# Shaping an antibody Fv against a YlxR family protein

The starting design was an antibody Fv set against a YlxR family protein from Propionibacteriaceae, with VH on an acidic patch and VL on a largely nonpolar surface.

Target: MPTRTCVGCRVAAEQDELTRIVVSDGVFIVDAARRLPGRGAYVHPGCVAQAIRSRGVQRTLKVAAVPSDQLDELLRGLAAGSAV

Starting design: VH: DVQLQESGPSLVKPSQTLSLTCSVTGDSVTSGQWSWIRKFPGNRLEYMGYVFKSGRTFYNPSLKSRISITRDTSKNQYYLDLNSVTTEDTATYYCANRALDYWGQGTLVTVSA VL: DIVLTQSPATLSVTPGNSVSLSCRASQSIFLNVHWYQQKSHESPRLLIKYASIRDSGIPSRFRGRGRGTRFRLSINSVETEDFGMYFCQQDFGMLLTFGGGTKLEIK

Folding the sequences together gives this model.
């Protein structure tokens, strides 16, 4: 089974248990069912706050030099919804 | 070419366990993520839960104490068990992949004394 | 839970006219809304994914738009095969939820 490293906690996990974030036509999208092609950033639902602090999504998607209010809002929305 | 088909009883008595089978063809049951959805009378849809490729599950919290989703790799099937049913569990039950782009045809289950 | 509210509940239209169906989310779901059609005695059929992307084989008269909390499905020049139920669905949260549906019926 494919594994990916969570960009928050940096622990490898099975890909289908992680939240996938992609950029598609300049827009960041949570791709929960892996419908979209391209490079993905993967994060545990409970690790989104850590990923925000580390900027792991931006680094993995190679957008660290480009500010994105849309991505920041997306990540804050995910972090707020990830409480179990 | 993934195909899903539900099977099981059409009538279940209150307090019993509702047990359904989804037969998967065109893919291995361990290679995908598989879900159960139900449609109540009046056209309300409720997502019940799914099983990850690892075999771990996520359940709708409203069903958490009553629901179990399991798999049998040798038969290429996955299952729904819903305990302690009431008439409020009467619905058409669908199996589907997690992305909800492959659905079974649905099976009506009536819970009645 | 993320609640999706669809309106109107029923929409009567003469074939050839255009319609717009609404889906409102109780919190921002960004672009994570998908639209399904369900005709009598059939399983749901995916029409639109991620607010605006038509699934393969879906006619161009179906068009989705929106982001955040407000989404619309438009059907330009409704055809007789388009009558049935329409549902929005979100997968931004771990628990997937559906709207209550809009019945599209002949006027």
């Amino acid at each position: 089974m494919p594994t990916r490293t969570c960009v928050g906690c940096r622990v490898a996990a099975e890909q289908d248990e992680l939240t996938r974030i992609v950029v598609s036509d300049g827009v960041f999208i949570v791709d929960a069912a892996r419908r979209l092609p391209g490079r993905g950033a993967y994060v545990h639902p409970g690790c989104v706050a850590q990923a925000i602090r580390s900027r792991g999504v931006q680094r993995t998607l190679k957008v660290a030099a480009v500010p994105s209010d849309q991505l920041d809002e997306l990540l804050r929305g995910l972090a707020a919804g990830s409480a179990v | 070419d993934v195909q899903l088909q539900e099977s099981g009883p059409s009538l279940v008595k209150p307090s019993q366990t509702l047990s359904l089978t989804c037969s998967v063809t065109g893919d291995s049951v361990t290679s995908g993520q598989w879900s159960w959805i139900r449609k109540f009378p009046g056209n309300r849809l409720e997502y019940m839960g799914y099983v990850f490729k690892s075999g771990r599950t996520f359940y709708n919290p409203s069903l958490k104490s009553r629901i179990s989703i399991t798999r049998d790799t040798s038969k290429n099937q996955y299952y729904l068990d819903l305990n302690s049913v009431t008439t409020e569990d009467t619905a058409t039950y669908y199996c589907a992949n997690r992305a909800l782009d492959y659905w079974g045809q649905g099976t009506l289950v009536t819970v009645s004394a | 839970d993320i609640v999706l509210t669809q309106s109107p509940a029923t929409l009567s239209v003469t074939p050839g006219n255009s319609v717009s169906l609404s889906c409102r989310a109780s919190q921002s779901i960004f672009l994570n809304v998908h639209w399904y059609q369900q005709k009598s005695h059939e399983s749901p059929r995916l029409l639109i994914k991620y607010a605006s992307i038509r699934d393969s084989g879906i006619p161009s008269r179906f068009r989705g738009r929106g982001r955040g909390t407000r989404f619309r499905l438009s059907i330009n020049s409704v055809e007789t095969e388009d009558f049935g139920m329409y549902f929005c669905q979100q997968d931004f949260g771990m628990l997937l939820t559906f709207g209550g549906g809009t019945k599209l019926e002949i006027k």

Numbering is sequential along each chain; binder residues are marked VH or VL, and unmarked residues belong to the target. VH Q33 and CDR-H2 surrounded target D16 and E17, while VH A99 touched A33. VL F30 and VL F92 leaned on the helix around L74, and VL L31, VL N32 and VL Y50 met the strand containing I29 and V30. All structures and binding effects here were computed, and none was tested by experiment.

## 1. VH R98I and VL D91T

Combining VH R98I with VL D91T gave a large predicted loss, leaving the starting design as the incumbent. VH R98 had only grazed D16, and VL D91 had rested against A32. The mutant could not be placed reliably, and those modest contacts did not explain why.

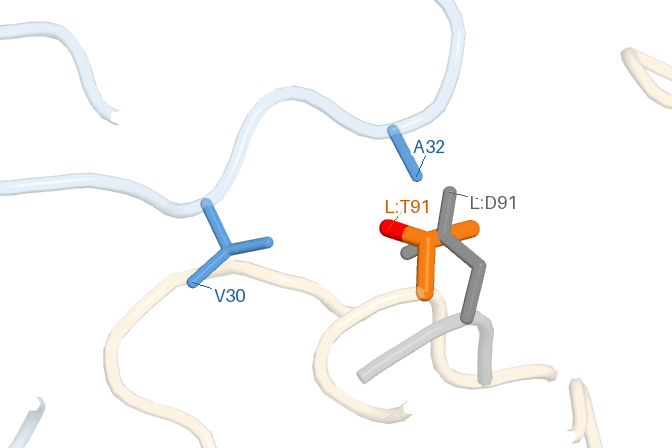
VL D91T beside target V30 and A32, with the old side chain gray, the new one orange and target residues blue. These views use one predicted model apiece and draw its polar contacts as dashes; only those that persist from model to model count as bonds in the text.

## 2. VL I53R/M94Q

With VL I53R/M94Q the modelled interaction got stronger, and this mutant became the incumbent. VL I53 had lacked a steady partner, whereas arginine hydrogen-bonded to S24 and formed a salt bridge with D25. VL Q94 gave up a faint touch on P45, and elsewhere VL H34 and VL D91 engaged R34. The arginine's long, charged reach plausibly helped, although neither substitution was tested alone.

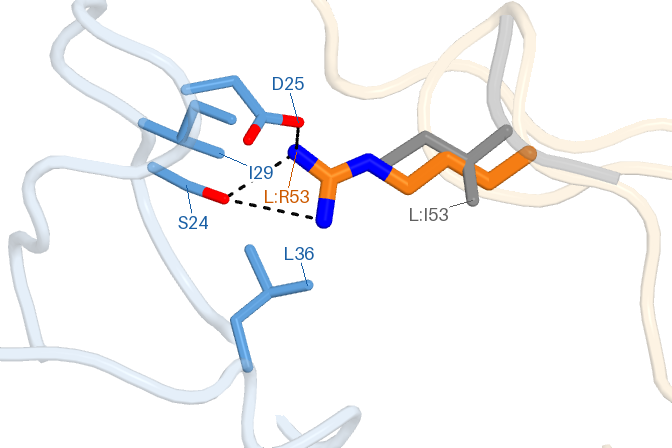
VL I53R with target S24, D25, I29 and L36.

## 3. VL N32W/R53T

VL N32W/R53T was strongly disfavored by the calculation. In the incumbent, VL N32 hydrogen-bonded to the V30 backbone and VL R53 reached S24 and D25; the mutant had no dependable binding mode. Tryptophan may have crowded the strand, and threonine could not supply a salt bridge.

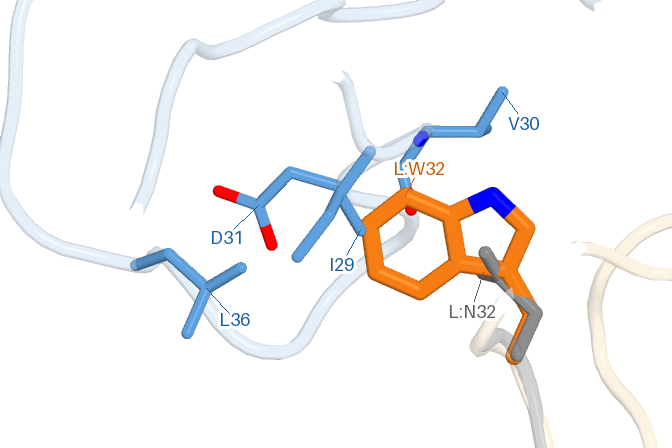
VL N32W laid onto the earlier design's pose, near target I29, V30, D31 and L36.

## 4. VH S54Y

VH S54Y was inferior to the incumbent by the score. Serine had hydrogen-bonded to E17, whereas tyrosine lay against E14. The pose shifted, costing VH Q33 its contact with D16, VH K53 its backbone bond there, and VH F52 its contact with E17. The ring was probably too bulky to leave its neighbors in place.

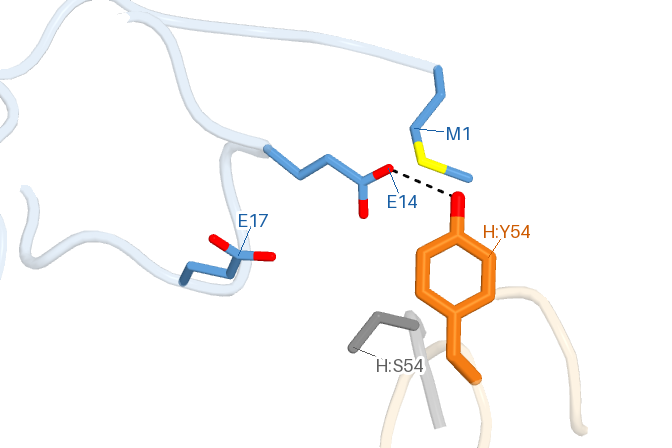
VH S54Y with target M1, E14 and E17.

## 5. VH F52M

VH F52M left predicted binding about level and was not kept. Methionine covered D16 and E17 as phenylalanine had, suggesting that an aromatic ring was unnecessary. The VH S54 hydrogen bond to E17 and the VL D91 salt bridge to R34 disappeared at no evident cost.

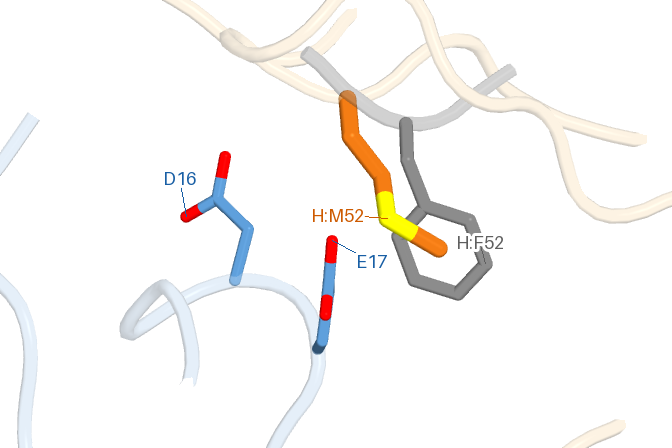
VH F52M against target D16 and E17.

## 6. VH R56G and VL N32D

A large predicted loss followed VH R56G with VL N32D. VH R56 had formed a salt bridge with E17, and VL N32 had bonded to the V30 backbone. No trustworthy pose emerged. Glycine removed the positive charge and aspartate removed the amide's hydrogen-bond donor, so either could have been responsible.

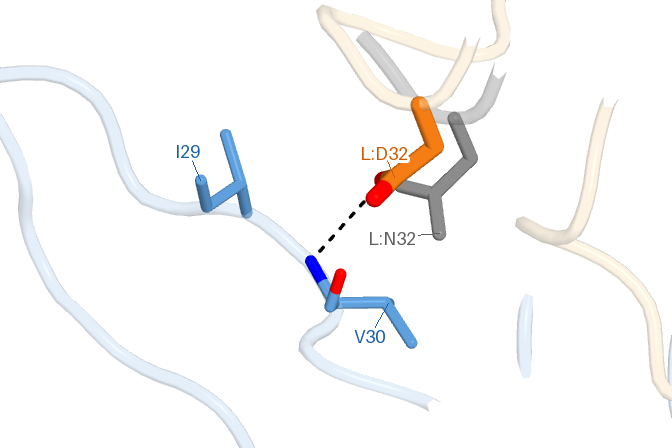
VL N32D beside target I29 and V30.

## 7. VH R98L and VL F30L/N32G/Y50W

The mutant carrying VH R98L and VL F30L/N32G/Y50W was far inferior by the score. The original side chains had spanned the site: VH R98 at A33, VL F30 at E73 and L74, VL N32 at V30, and VL Y50 at I29, D31, R34 and L36. With the new pose uncertain, the loss could not be traced to any one substitution.

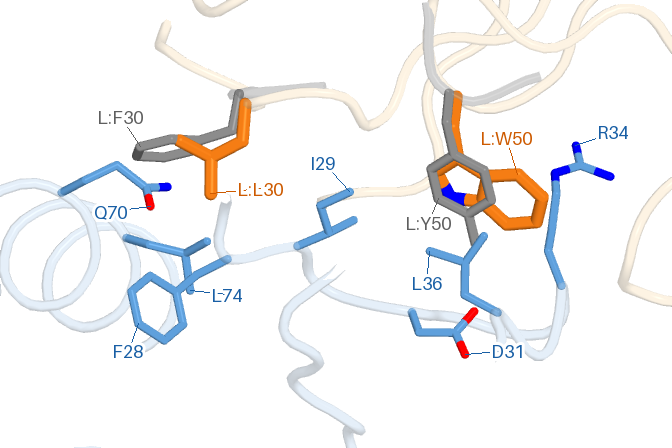
VL F30L/Y50W laid onto the earlier design's pose, with target I29, D31, R34, L36 and L74.

## 8. VH F52W/L100I and VL L31I/Y50Q

VH F52W/L100I with VL L31I/Y50Q made the modelled interaction much weaker. Previously VH F52 had covered D16 and E17, VH L100 had brushed R34, and VL L31 had touched V27 and I29. No reliable complex was obtained. Polar glutamine may have suited I29 and L36 less well than the ring of VL Y50, though the other substitutions could also have contributed.

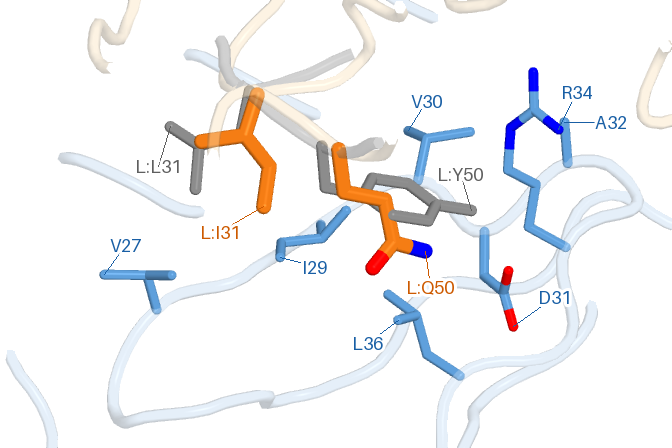
VL L31I/Y50Q laid onto the earlier design's pose, with target V27, I29, D31, R34 and L36.

## 9. VH K53R

VH K53R brought a predicted gain and was carried forward. Lysine had touched M1 and D16, made a backbone hydrogen bond with D16, and sat near the like-charged R35. Arginine kept the useful contacts, added a salt bridge to D16 and no longer approached R35. VH Q33 also gained a hydrogen bond to D16, while VH S54 lost its bond to E17. Better charge pairing was the likely benefit.

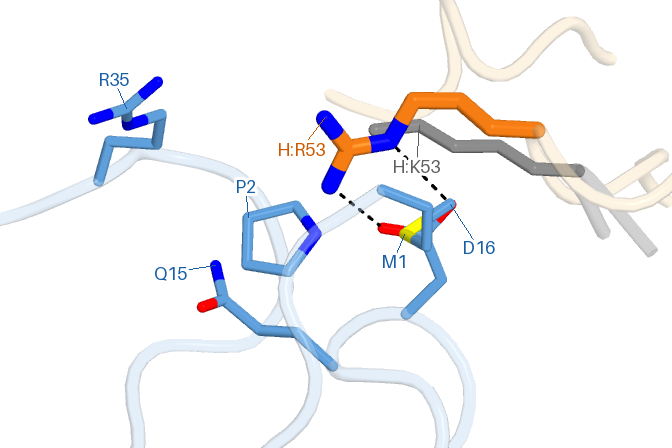
VH K53R with target M1, Q15, D16 and R35.

## 10. VH A99F/D101E

The calculation disfavored VH A99F/D101E. In CDR-H3, phenylalanine extended alanine's contact with A33 to A32, and its backbone bond moved from R34 to R35. Glutamate formed a salt bridge with R35, where aspartate had been unengaged. However, VH R98 left A33 and VL H34 left R34, which may have outweighed the additions.

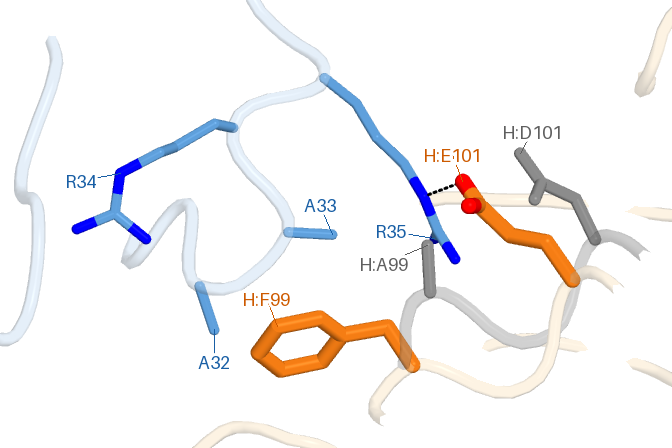
VH A99F/D101E along target A32, A33, R34 and R35.

## 11. VH F52M

Repeated in the incumbent that now carried VH R53, VH F52M was again about equal by the score and was not retained. Either side chain lay over D16 and E17. VH R98 lost a hydrogen bond to the D16 backbone, apparently with little consequence.

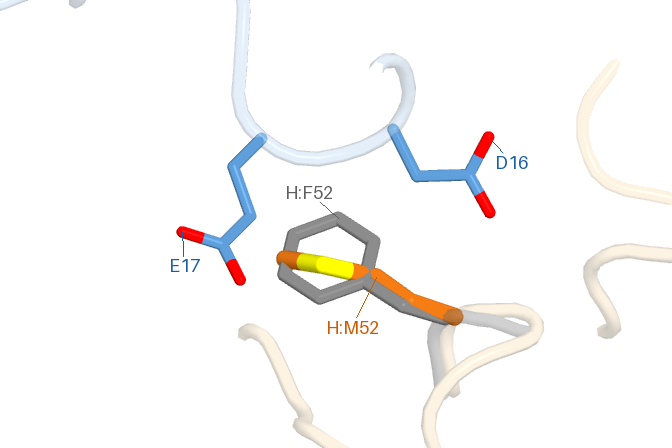
VH F52M next to target D16 and E17.

## 12. VH F52T/F58Y and VL K49A/Y50L

VH F52T/F58Y with VL K49A/Y50L was superior by the score and became the incumbent. VH T52 kept contact with D16 but released E17, which the previously unengaged VH position 58 now reached with a tyrosine hydrogen bond. VL L50 retained nonpolar contact with I29 and L36 while giving up D31 and R34.

In the framework, VL K49 had skimmed R34, whereas alanine sat against R35. VH D101 gained a salt bridge to R35, and the VH A99 backbone bond moved there from R34. Removing lysine's bulk and charge may have made room for this target arginine, but no substitution was isolated.

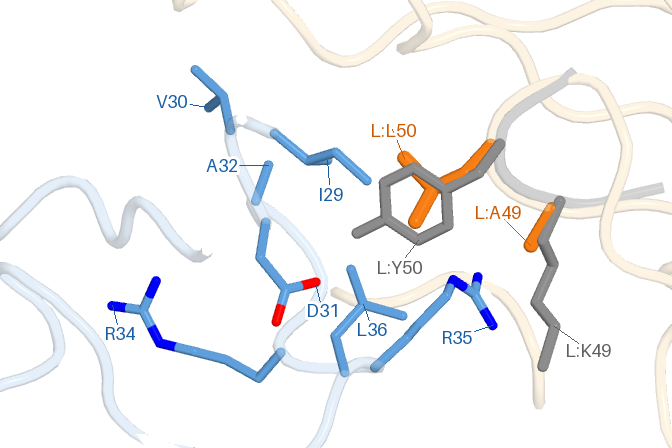
VL K49A/Y50L with target I29, D31, R34, R35 and L36.

## 13. VL L50N/D91Q

The modelled interaction became much weaker with VL L50N/D91Q. Asparagine still met I29 but lost leucine's contact with L36, while glutamine touched A32 as aspartate had. VH R53 also came near the like-charged R34. Poorer coverage of the nonpolar patch was a plausible cause, although removing the charge of VL D91 may have mattered too.

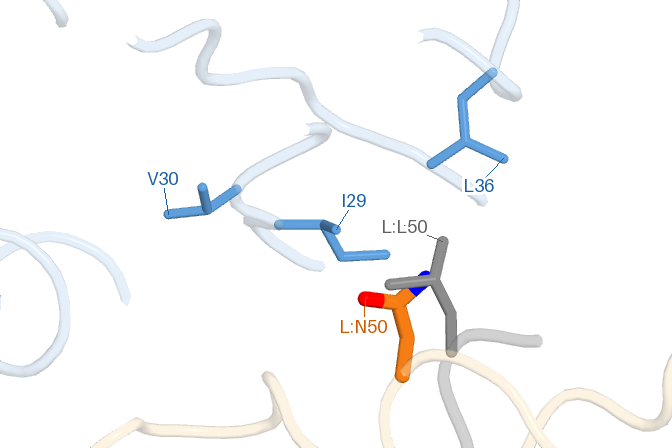
VL L50N beside target I29, V30 and L36.

## 14. VL D55E

VL D55E produced no appreciable predicted change, and the incumbent stayed. Aspartate had made no lasting contact, and the longer glutamate only just reached R35, consistent with a peripheral position. VH A99 lost its contact with A33.

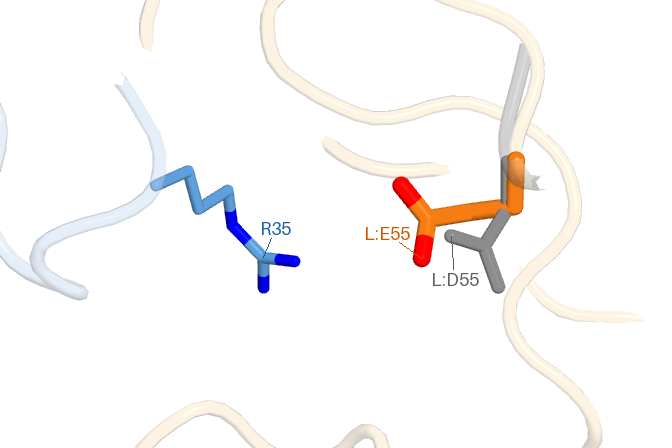
VL D55E near target R35.

## 15. VH G32D/Q33Y/R53K and VL L96V

VH G32D/Q33Y/R53K with VL L96V gave a predicted loss. VH position 32 and VL position 96 stayed out of contact, and VH Y33 bonded to the D16 backbone in place of glutamine's bond to that residue. VH K53 kept only M1, surrendering arginine's hold on Q15 and D16. VH T52 and VH S54 gained bonds to D16, but contacts with E17 and R35 were lost elsewhere. The result fitted the earlier preference for arginine without isolating it.

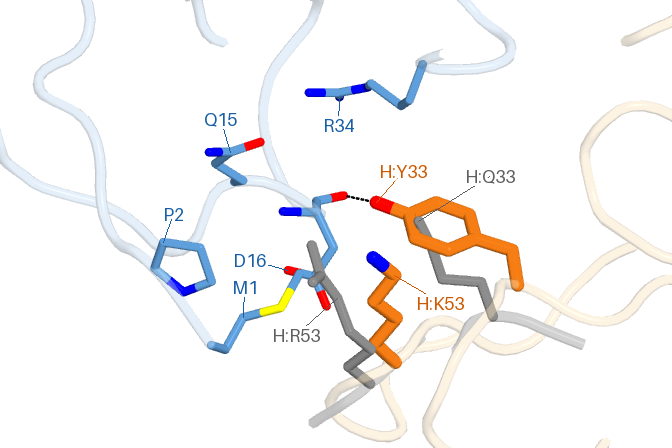
VH Q33Y/R53K with target M1, Q15, D16 and R34.

## 16. VH S54G/Y58D/R98N/A99T

VH S54G/Y58D/R98N/A99T roughly tied with the incumbent in the calculation and was not adopted. Glycine lost serine's hydrogen bond to E14, aspartate lost tyrosine's to E17, and asparagine dropped arginine's marginal touch on D16. Threonine preserved alanine's contacts with A33 and R35. The lost bonds therefore seemed dispensable, unless opposing effects cancelled.

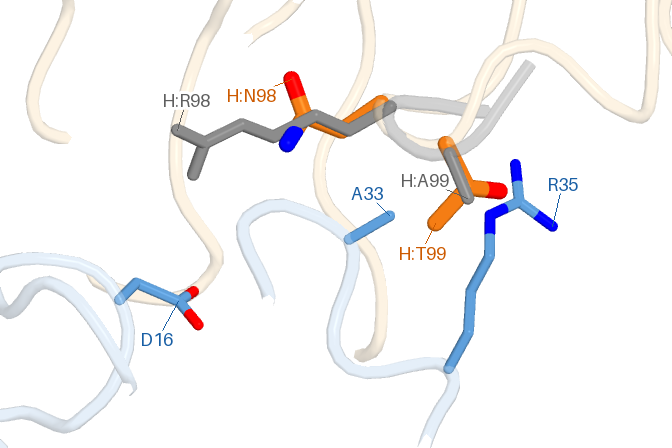
VH R98N/A99T with target D16, A33 and R35.

## 17. VH S54R/D101I and VL H34Y/L50E

The calculation strongly disfavored VH S54R/D101I with VL H34Y/L50E. VH R54 replaced a hydrogen bond to E14 with a salt bridge, but VH I101 lost the salt bridge to R35, and VL Y34 lost histidine's faint contact there. VL A49 also left R35. VL E50 still met I29 and L36, placing a charge against nonpolar side chains. That mismatch and the release of R35 probably outweighed the new pairing.

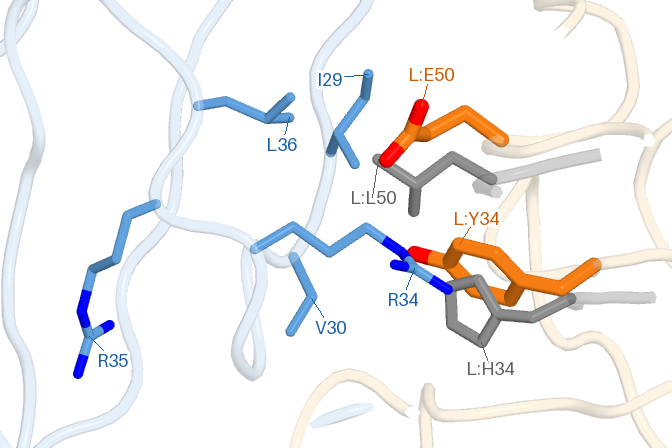
VL H34Y/L50E with target I29, R34, R35 and L36.

## 18. VL N32D/F92Y

VL N32D/F92Y caused a large predicted loss. VL N32 had bonded to the V30 backbone, and VL F92 had nestled among V30, L74, G77 and L78. The mutant could not be positioned with confidence. Aspartate may have broken the backbone bond, and tyrosine's hydroxyl may have fitted poorly in those nonpolar surroundings.

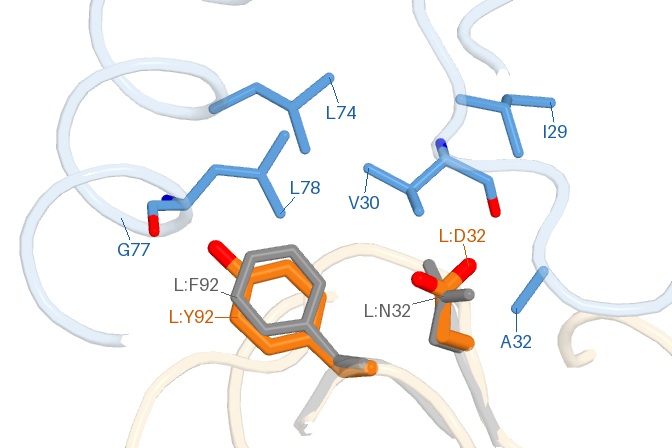
VL N32D/F92Y laid onto the earlier design's pose, with target V30, L74, G77 and L78.

## The final design and what the target wants

Mutant 12 was the best overall, far superior to the start by the score and with a confidently predicted interface. It carried VH F52T/K53R/F58Y and VL K49A/Y50L/I53R/M94Q.

Final design: VH: DVQLQESGPSLVKPSQTLSLTCSVTGDSVTSGQWSWIRKFPGNRLEYMGYVTRSGRTYYNPSLKSRISITRDTSKNQYYLDLNSVTTEDTATYYCANRALDYWGQGTLVTVSA VL: DIVLTQSPATLSVTPGNSVSLSCRASQSIFLNVHWYQQKSHESPRLLIALASRRDSGIPSRFRGRGRGTRFRLSINSVETEDFGMYFCQQDFGQLLTFGGGTKLEIK

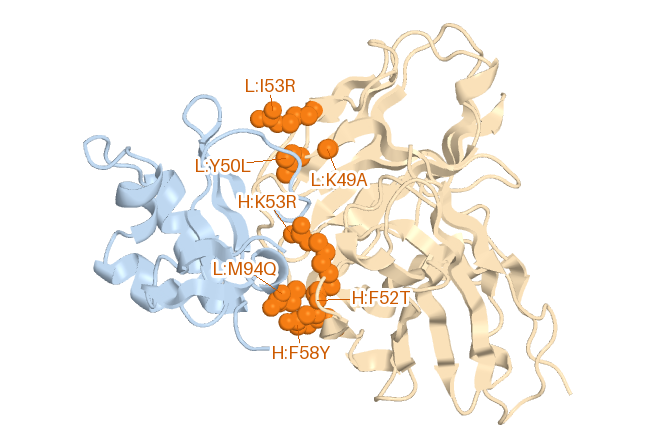
The final complex, with the target pale blue, the binder pale orange and side chains that differ from the start as orange spheres.

At the acidic patch, the predictions favored positive charges and hydrogen-bond donors. Arginine at VH 53, facing D16, had the clearest support, with VH Q33 beside it and VH R56 paired with E17. Around R35 they favored a combination of small VL A49, acidic VH D101 and a compact residue at VH 99.

On the nonpolar surface, the favored design placed VL L50 against I29 and L36, VL L31 against I29, and VL F30 and VL F92 against the helix, while VL R53 reached out to S24. The amide of VL N32 appeared worth preserving for its bond to V30: every mutant that replaced it lacked a reliable pose, although each carried other substitutions.

The predictions argued against a bulky residue at VH 54 and, on evidence from combined substitutions only, against polar or charged replacements for VL L50 and against replacing VL D91. VH 52 and VL 55 seemed more permissive. Added contacts were not enough for a predicted gain, and several disfavored mutants acquired them while displacing useful neighbors.